Client: The site on primosomal replication protein N mixes greasy isoleucines with polar and charged residues, spread over helix and strand. How does a nanobody cover the nonpolar parts while satisfying the polar ones?

The target is: MTENCLLLTGELINAPKLSKSPAGVVHCKFKLKHESRQTEAKYTRQCFCIMPVVVTGDIASQITEQIDKGSNIKVSGFLTSHKTQSGHGELVLHAQYIEKLF

The starting nanobody is: QVQLVESGGGLVQAGGSLRLSCAVSGRTIKPAAMGWFRQAPGKEREFVATIRWGGSSTLYADSVKGRFTISRDTAKNMVFLQMNSLKIEDTALYYCAVEVGFRASLTRSPEDYDYWGQGTQVTVSS

Predicted structure:
């Protein structure tokens, strides 16, 4: 077993998009904006990232009914690279857990 | 805050049936999943069944599969457990639990459930 787990909180910058794979598996895609200040070597570092997220399977439909652009969520899952239109890899967070934050 | 209230427990003879109910009240909350757990005296809390709220997916403990059926009424924020062919070993305090986070797979783990009821006693006699 090889560890691959990311936990991230952030705000959706776009409405979730439902789609289906050729195999009929439902997916939901959106981007998550994260901003925070972290301690690194006794200094404060401002952190910013926009993380592409994909949700697969039964929960994809549930989550699109519950979150929208501007929602704040906590996501955990695993990272893998997806080929972009340019042919370069882009990291995508495959969600295994999503919780709404108020 | 969030309250879960179980009902429908009681005394029943072996081979009999009971239907448990659990209502979610207090704050308005939409569960991601709801489940039933049970605990006999001196034993650890044991998974019984769970159901995904936004779909039809269910998961049962092997010991109850084929005898118990979990269902829900999303309009009333209720979950139910139909217990048939009850055995003496089904005697326990039955807890309703809510998972608010959306997980890719249904979970048997008590630590993954966020809110719990106080339980309703089920006693099966010979």
């Amino acid at each position: 077993m090889t560890e691959n787990c990311l936990l991230l909180t952030g705000e959706l910058i776009n409405a979730p998009k439902l789609s289906k794979s050729p195999a009929g598996v439902v997916h939901c895609k959106f981007k998550l904006k994260h901003e925070s200040r972290q301690t690194e070597a006794k200094y404060t570092r401002q952190c910013f990232c926009i993380m592409p997220v994909v949700v697969t399977g039964d929960i994809a439909s549930q989550i699109t009914e519950q979150i929208d652009k501007g929602s704040n969520i906590k996501v955990s899952g695993f990272l893998t690279s997806h080929k972009t239109q340019s042919g370069h890899g882009e990291l995508v967070l495959h969600a295994q857990y999503i919780e709404k934050l108020f | 805050q969030v309250q879960l209230v179980e009902s429908g427990g009681g005394l029943v003879q072996a081979g009999g049936s009971l239907r448990l109910s659990c209502a979610v009240s207090g704050r308005t909350i939409k569960p991601a999943a709801m489940g039933w757990f049970r605990q006999a005296p001196g034993k650890e809390r044991e998974f019984v069944a769970t159901i995904r709220w936004g779909g039809s997916s269910t998961l049962y403990a092997d010991s109850v599969k084929g005898r118990f059926t979990i269902s829900r009424d999303t309009a009333k924020n209720m979950v139910f457990l139909q217990m048939n062919s009850l055995k003496i070993e089904d005697t326990a305090l039955y807890y309703c639990a809510v998972e608010v986070g959306f997980r890719a797979s249904l979970t048997r783990s008590p630590e993954d459930y966020d809110y719990w009821g106080q339980g309703t006693q089920v006693t099966v006699s010979s």

Consultant: In the starting model, the binder's CDR3 loop pairs with the strand, making backbone hydrogen bonds from Phe102 to target Ile98 and from Ala104 to target Gln96. CDR2 meets the target's helical Asp58 and Gln62. All structures and effects here come from computation, with nothing measured experimentally. Numbering runs sequentially along each chain, without an antibody scheme.

Client: What about Trp53Ser in CDR2 with Gly101Leu in CDR3? The tryptophan grazes target Gln62, and the glycine brushes target Tyr97, Ile98 and Glu99.

Consultant: That design ranks far worse. It has no reliable modelled placement, and neither mutation can be blamed separately.

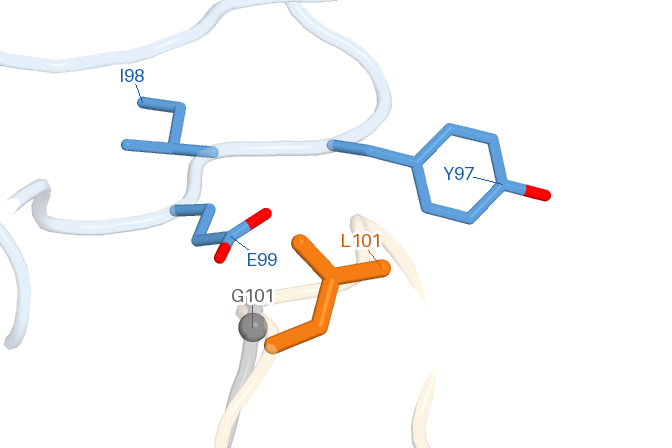
Gly101Leu is shown with the old residue in gray, the new one in orange, and target Tyr97, Ile98 and Glu99 in blue. These views use one predicted model apiece and draw its polar contacts as dashes; a bond that most other predictions lack is treated as absent in the text.

Client: And Ser57Gly with Arg103Lys? The CDR2 serine hydrogen-bonds to target Asp58, while the CDR3 arginine lies against target Tyr97.

Consultant: The predicted loss is large, with no dependable arrangement of the complex. Glycine drops a hydroxyl, and lysine keeps the charge but lacks the flat guanidinium group. Either could matter.

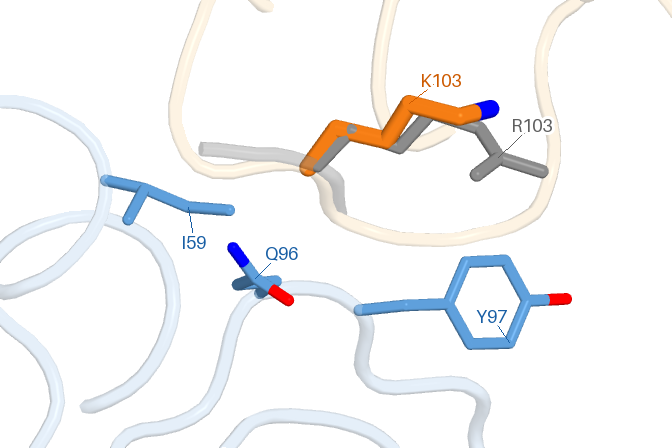
Arg103Lys is shown beside target Ile59, Gln96 and Tyr97.

Client: Binder Arg52, in CDR2, rests on target Gln62. What if Arg52Lys accompanies Arg103Gly, at the contact with target Tyr97?

Consultant: The pair is predicted to destabilize the complex greatly. No trustworthy contacts emerge, so I can only infer that at least one arginine matters.

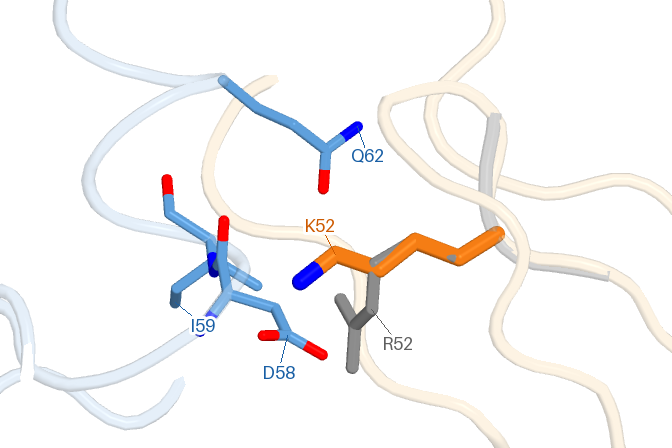
Arg52Lys is laid onto the earlier design's pose, near target Asp58, Ile59 and Gln62.

Client: How does Trp53Tyr fare, at that light touch on target Gln62?

Consultant: It ranks about the same and is not kept. Tyrosine also just grazes Gln62, while binder Arg52 gains a salt bridge to target Asp58. Either aromatic ring seems acceptable here.

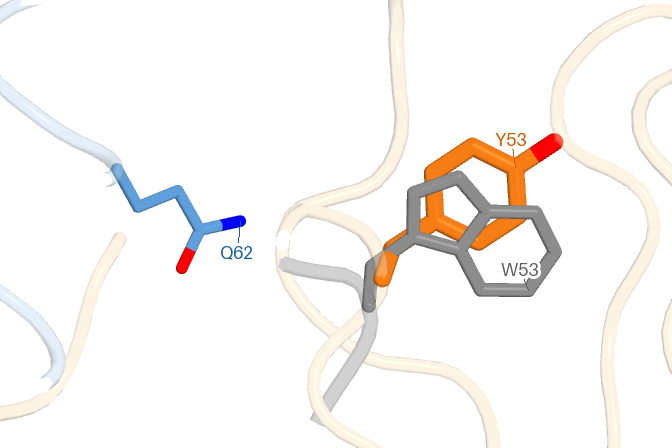
Trp53Tyr appears beside target Gln62.

Client: And Gly101Tyr alone, where glycine skims target Tyr97, Ile98 and Glu99?

Consultant: The predicted effect is strongly negative, leaving the binder's placement uncertain. A large ring may not fit so close to the strand.

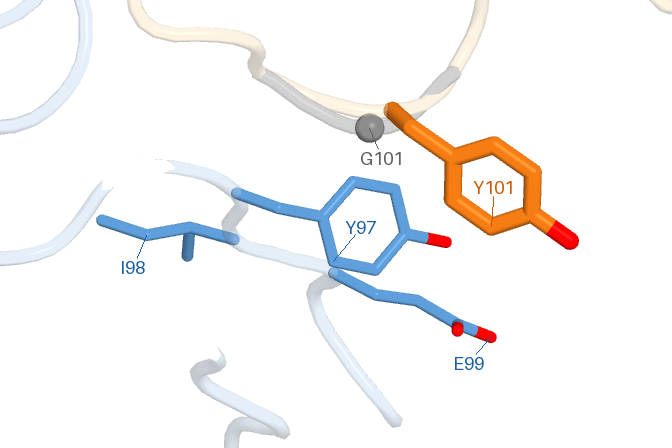
Gly101Tyr is drawn with target Tyr97, Ile98 and Glu99.

Client: What does Arg103Met do, replacing the side chain against target Tyr97?

Consultant: It ranks far lower, with no convincing bound structure. A long nonpolar chain apparently cannot stand in for arginine, whose flat, charged end often suits aromatic rings.

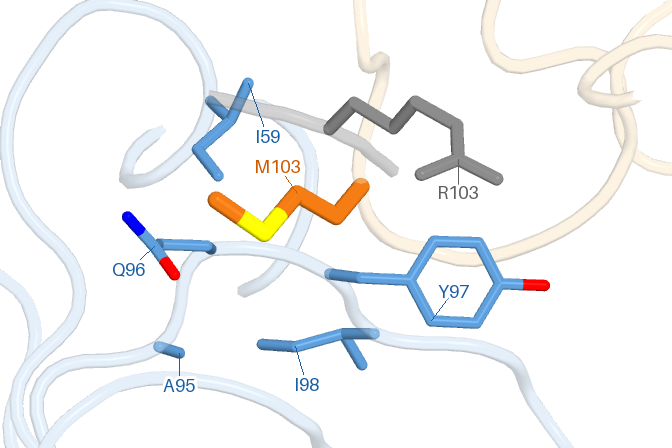
Arg103Met is overlaid on the earlier design's pose, near target Ile59, Gln96, Tyr97 and Ile98.

Client: Consider Ser57Thr with Phe102Tyr. The serine bonds to target Asp58, and the phenylalanine sits among target Gln62, Ile63, Gln66 and Ile98.

Consultant: This is a predicted gain and becomes the best design so far, so both mutations carry forward. Thr57 keeps the hydrogen bond, and Tyr102 keeps the old contacts while adding target Ile59. Binder Arg52 now presses against target Asp58 and forms a salt bridge with it. Tyrosine may suit a patch of isoleucines and glutamines, but the credit cannot be divided between the mutations.

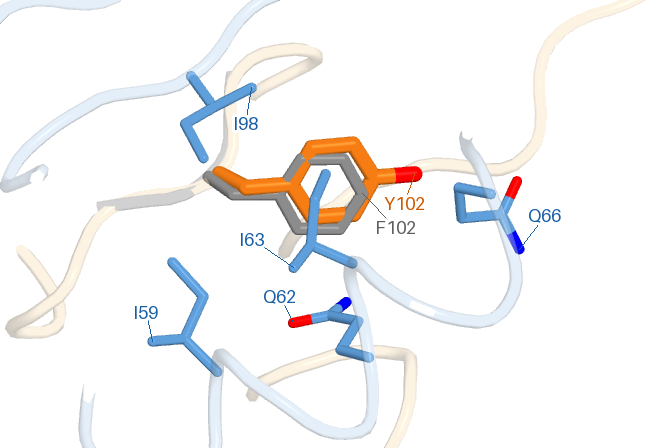
Phe102Tyr is shown among target Ile59, Gln62, Ile63, Gln66 and Ile98.

Client: On that background, what about Gly54Ile? This CDR2 glycine only brushes target Gln62.

Consultant: The design ranks worse, although isoleucine packs against Gln62 and adds a backbone hydrogen bond to it. Those contacts don't explain the loss; perhaps the loop needs glycine's flexibility.

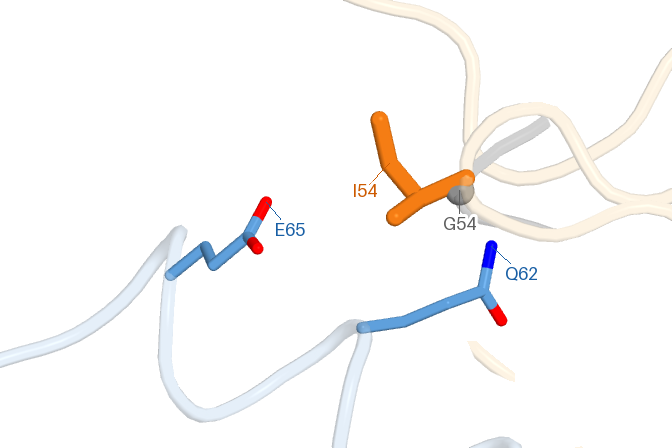
Gly54Ile appears near target Gln62 and Glu65.

Client: And Ala104Pro? The alanine touches target Gln96 and pairs with its backbone.

Consultant: That brings a predicted loss. Proline still touches Gln96, but the backbone bond disappears, probably because proline has no amide hydrogen. Binder Arg52 also loses its contacts with target Asp58, and binder Ala32 loses a backbone hydrogen bond to target Gln62.

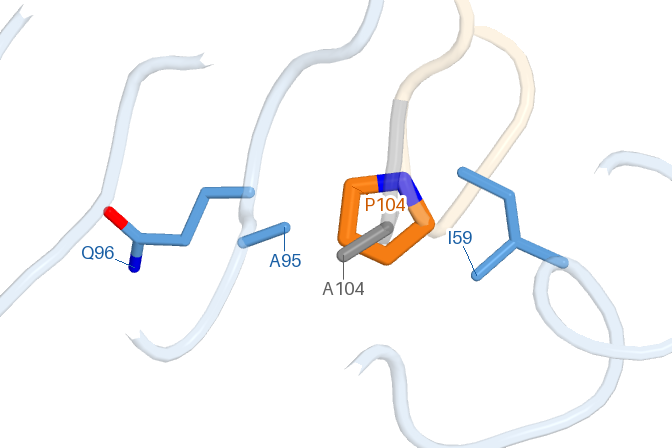
Ala104Pro is drawn with target Ile59, Ala95 and Gln96.

Client: What happens with Gly54Ala, at the glancing contact with target Gln62?

Consultant: It ranks lower. Alanine makes the same kinds of contact as isoleucine did, but the Ala32 bond goes, as does the packing of binder Arg52 on target Asp58 and binder Tyr102 on target Ile98. Even a methyl group may shift how the loops sit.

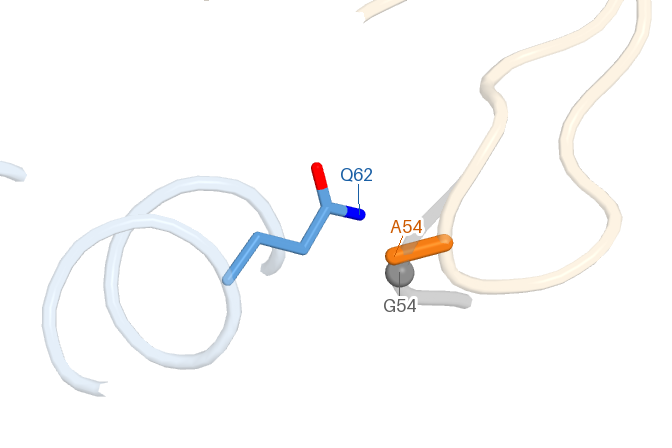
Gly54Ala is shown beside target Gln62.

Client: How about Gly101Asn, where glycine hardly reaches target Tyr97, Ile98 and Glu99?

Consultant: The predicted effect is positive, and the mutation joins the best design so far. Asparagine hydrogen-bonds to target Tyr97 and packs against it and target Glu99. A compact polar amide seems to fit where leucine and tyrosine may not, though those were in the starting background, and leucine came with another mutation.

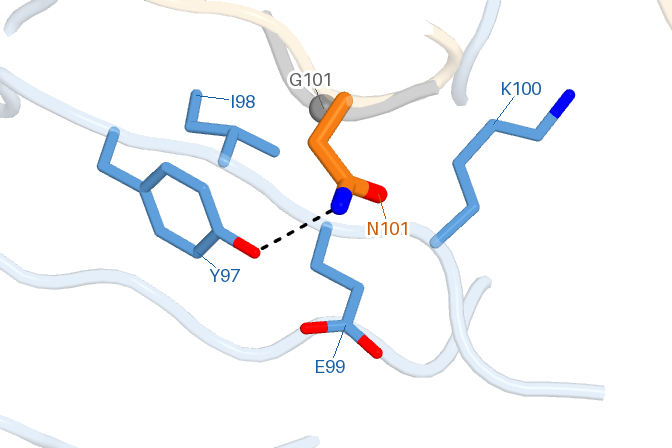
Gly101Asn appears with target Tyr97, Ile98, Glu99 and Lys100.

Client: The binder's own Glu99, in CDR3, has no lasting target contact. What does Glu99Asp do?

Consultant: It is predicted to stabilize the complex and is carried forward. Aspartate makes no lasting contact either, but binder Arg52 gains a hydrogen bond to target Gln62 and loses its salt bridge to target Asp58. The shorter side chain may act indirectly through loop shape; the contacts don't settle it.

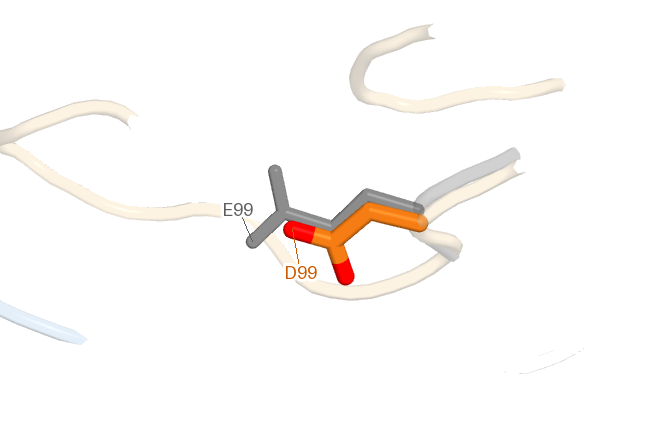
The binder's Glu99Asp is shown with no target residue close enough to draw.

Client: And Lys30Ser with Met34Ile, in CDR1? The lysine grazes target Gln66, while the methionine has no consistent target contact.

Consultant: Together they rank worse. Serine skims target Gln66 and Lys100, and isoleucine makes no regular contact, which leaves the loss unexplained.

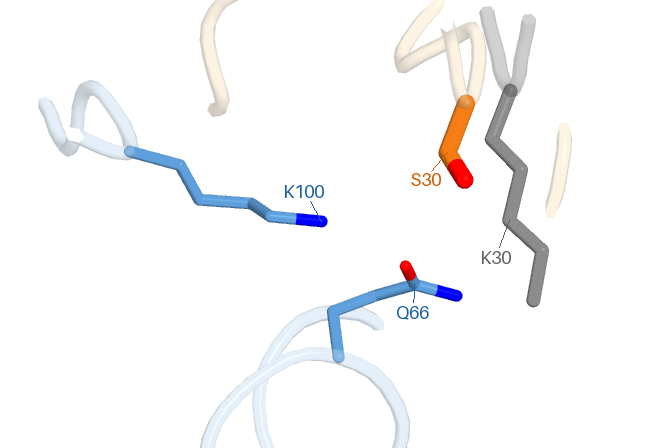
Lys30Ser is drawn near target Gln66 and Lys100.

Client: What of Gly54Leu? In the best design so far, that glycine has no persistent target contact.

Consultant: A large loss is predicted, even though leucine lies against target Gln62 and Gln66 and binder Arg52 regains its salt bridge. As with isoleucine and alanine, giving up glycine seems to cost more than the new contacts return.

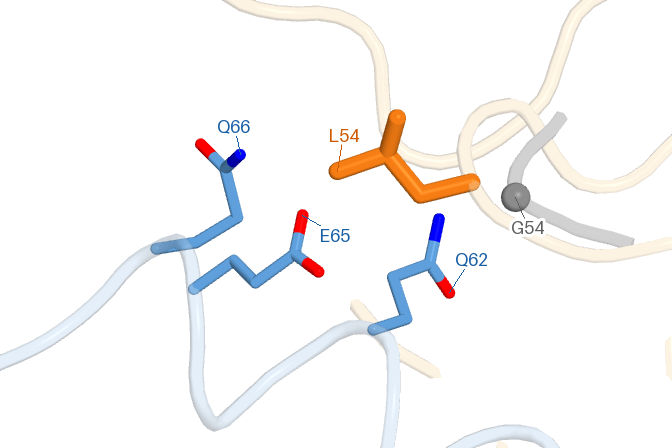
Gly54Leu appears with target Gln62, Glu65 and Gln66.

Client: Binder Thr57 hydrogen-bonds to target Asp58. How does Thr57Gly compare?

Consultant: The ranking is essentially unchanged, and threonine stays. Glycine scarcely reaches Asp58, but binder Ser56 picks up a hydrogen bond to it, which may compensate.

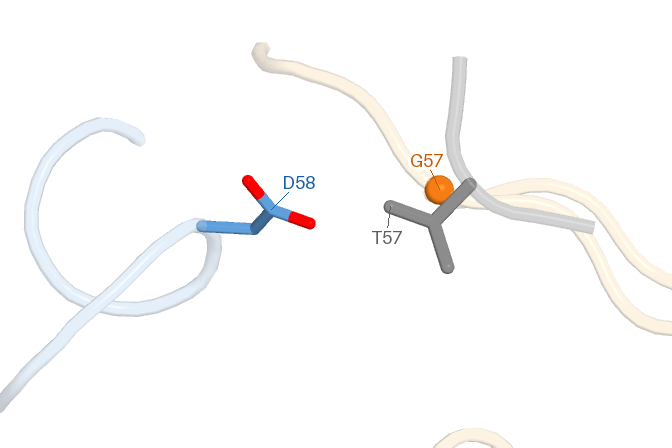
Thr57Gly is shown beside target Asp58.

Client: And Ala104Gln, at the backbone pairing with target Gln96?

Consultant: The predicted effect is about neutral, so alanine stays. Glutamine preserves the pairing and packing, and adds a hydrogen bond to the backbone of target Thr56. Set beside proline, this suggests the backbone bond matters more than the side chain.

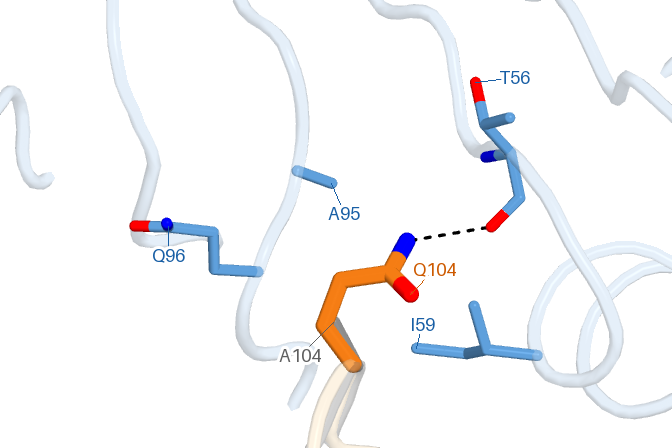
Ala104Gln is drawn with target Thr56, Ile59, Ala95 and Gln96.

Client: What about Arg52Lys alone? The arginine now rests against target Asp58 and Gln62 and hydrogen-bonds to the latter.

Consultant: That design ranks far lower, without a reliable bound position. Charge alone seems insufficient, and arginine's reach and multiple hydrogen-bond donors probably count.

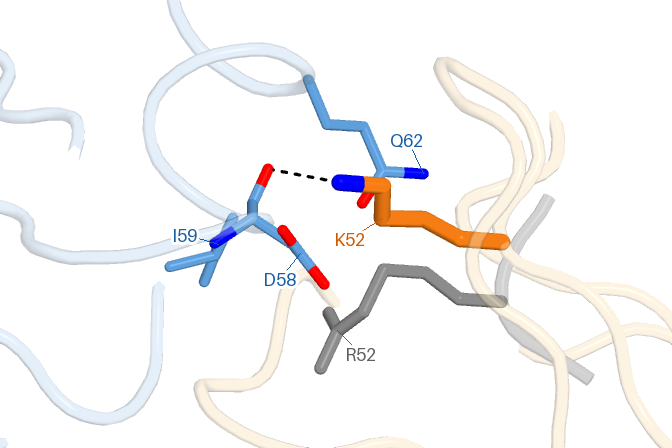
Arg52Lys appears near target Asp58, Ile59 and Gln62.

Client: And Lys30Ser with Ser109Arg? The lysine brushes target Gln66, and the CDR3 serine has no sustained target contact.

Consultant: They are predicted to destabilize the complex severely, leaving no credible contacts to interpret. Both designs containing Lys30Ser lose ground, but neither isolates it.

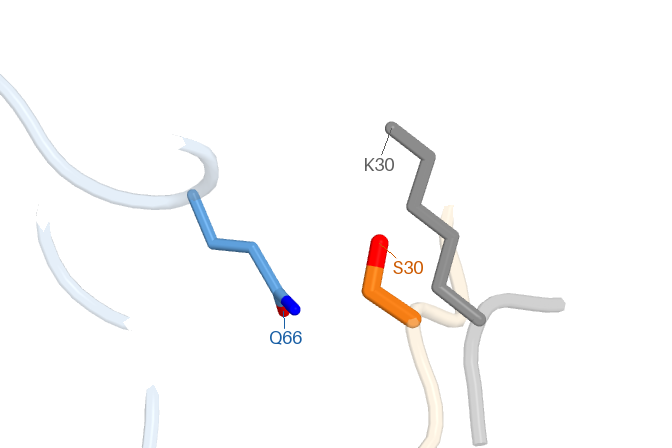
Lys30Ser is shown near target Gln66.

Client: Which design is best overall?

Consultant: The one with Ser57Thr, Glu99Asp, Gly101Asn and Phe102Tyr. It ranks far better than the start, with moderate confidence in its predicted interface.

Its sequence is: QVQLVESGGGLVQAGGSLRLSCAVSGRTIKPAAMGWFRQAPGKEREFVATIRWGGSTTLYADSVKGRFTISRDTAKNMVFLQMNSLKIEDTALYYCAVDVNYRASLTRSPEDYDYWGQGTQVTVSS

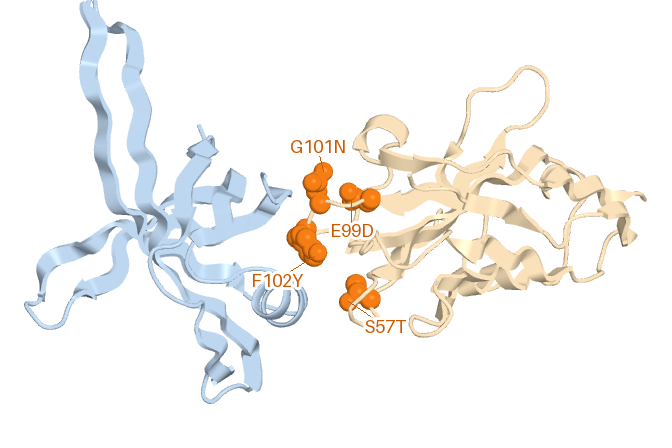
The whole final complex shows the target in pale blue and the binder in pale orange, with side chains that differ from the start as orange spheres.

Client: So what does this target want from a binder?

Consultant: The predictions favor a CDR3 that pairs with the target strand through the backbones of binder positions 102 and 104. They favor an aromatic ring at 102, tyrosine in the best design, against the target's isoleucines and glutamines, with asparagine at 101 and arginine at 103 meeting target Tyr97. At the helix, they favor binder Arg52 against target Asp58 and Gln62, supported by a hydrogen-bond donor to Asp58 at binder position 57 or 56 and by the backbone of binder Ala32. Away from direct contact, they prefer glycine at binder position 54 and aspartate at 99.

They disfavor replacing either arginine, a bulky residue at 101, proline at 104, and side chains at 54, even ones that add contacts.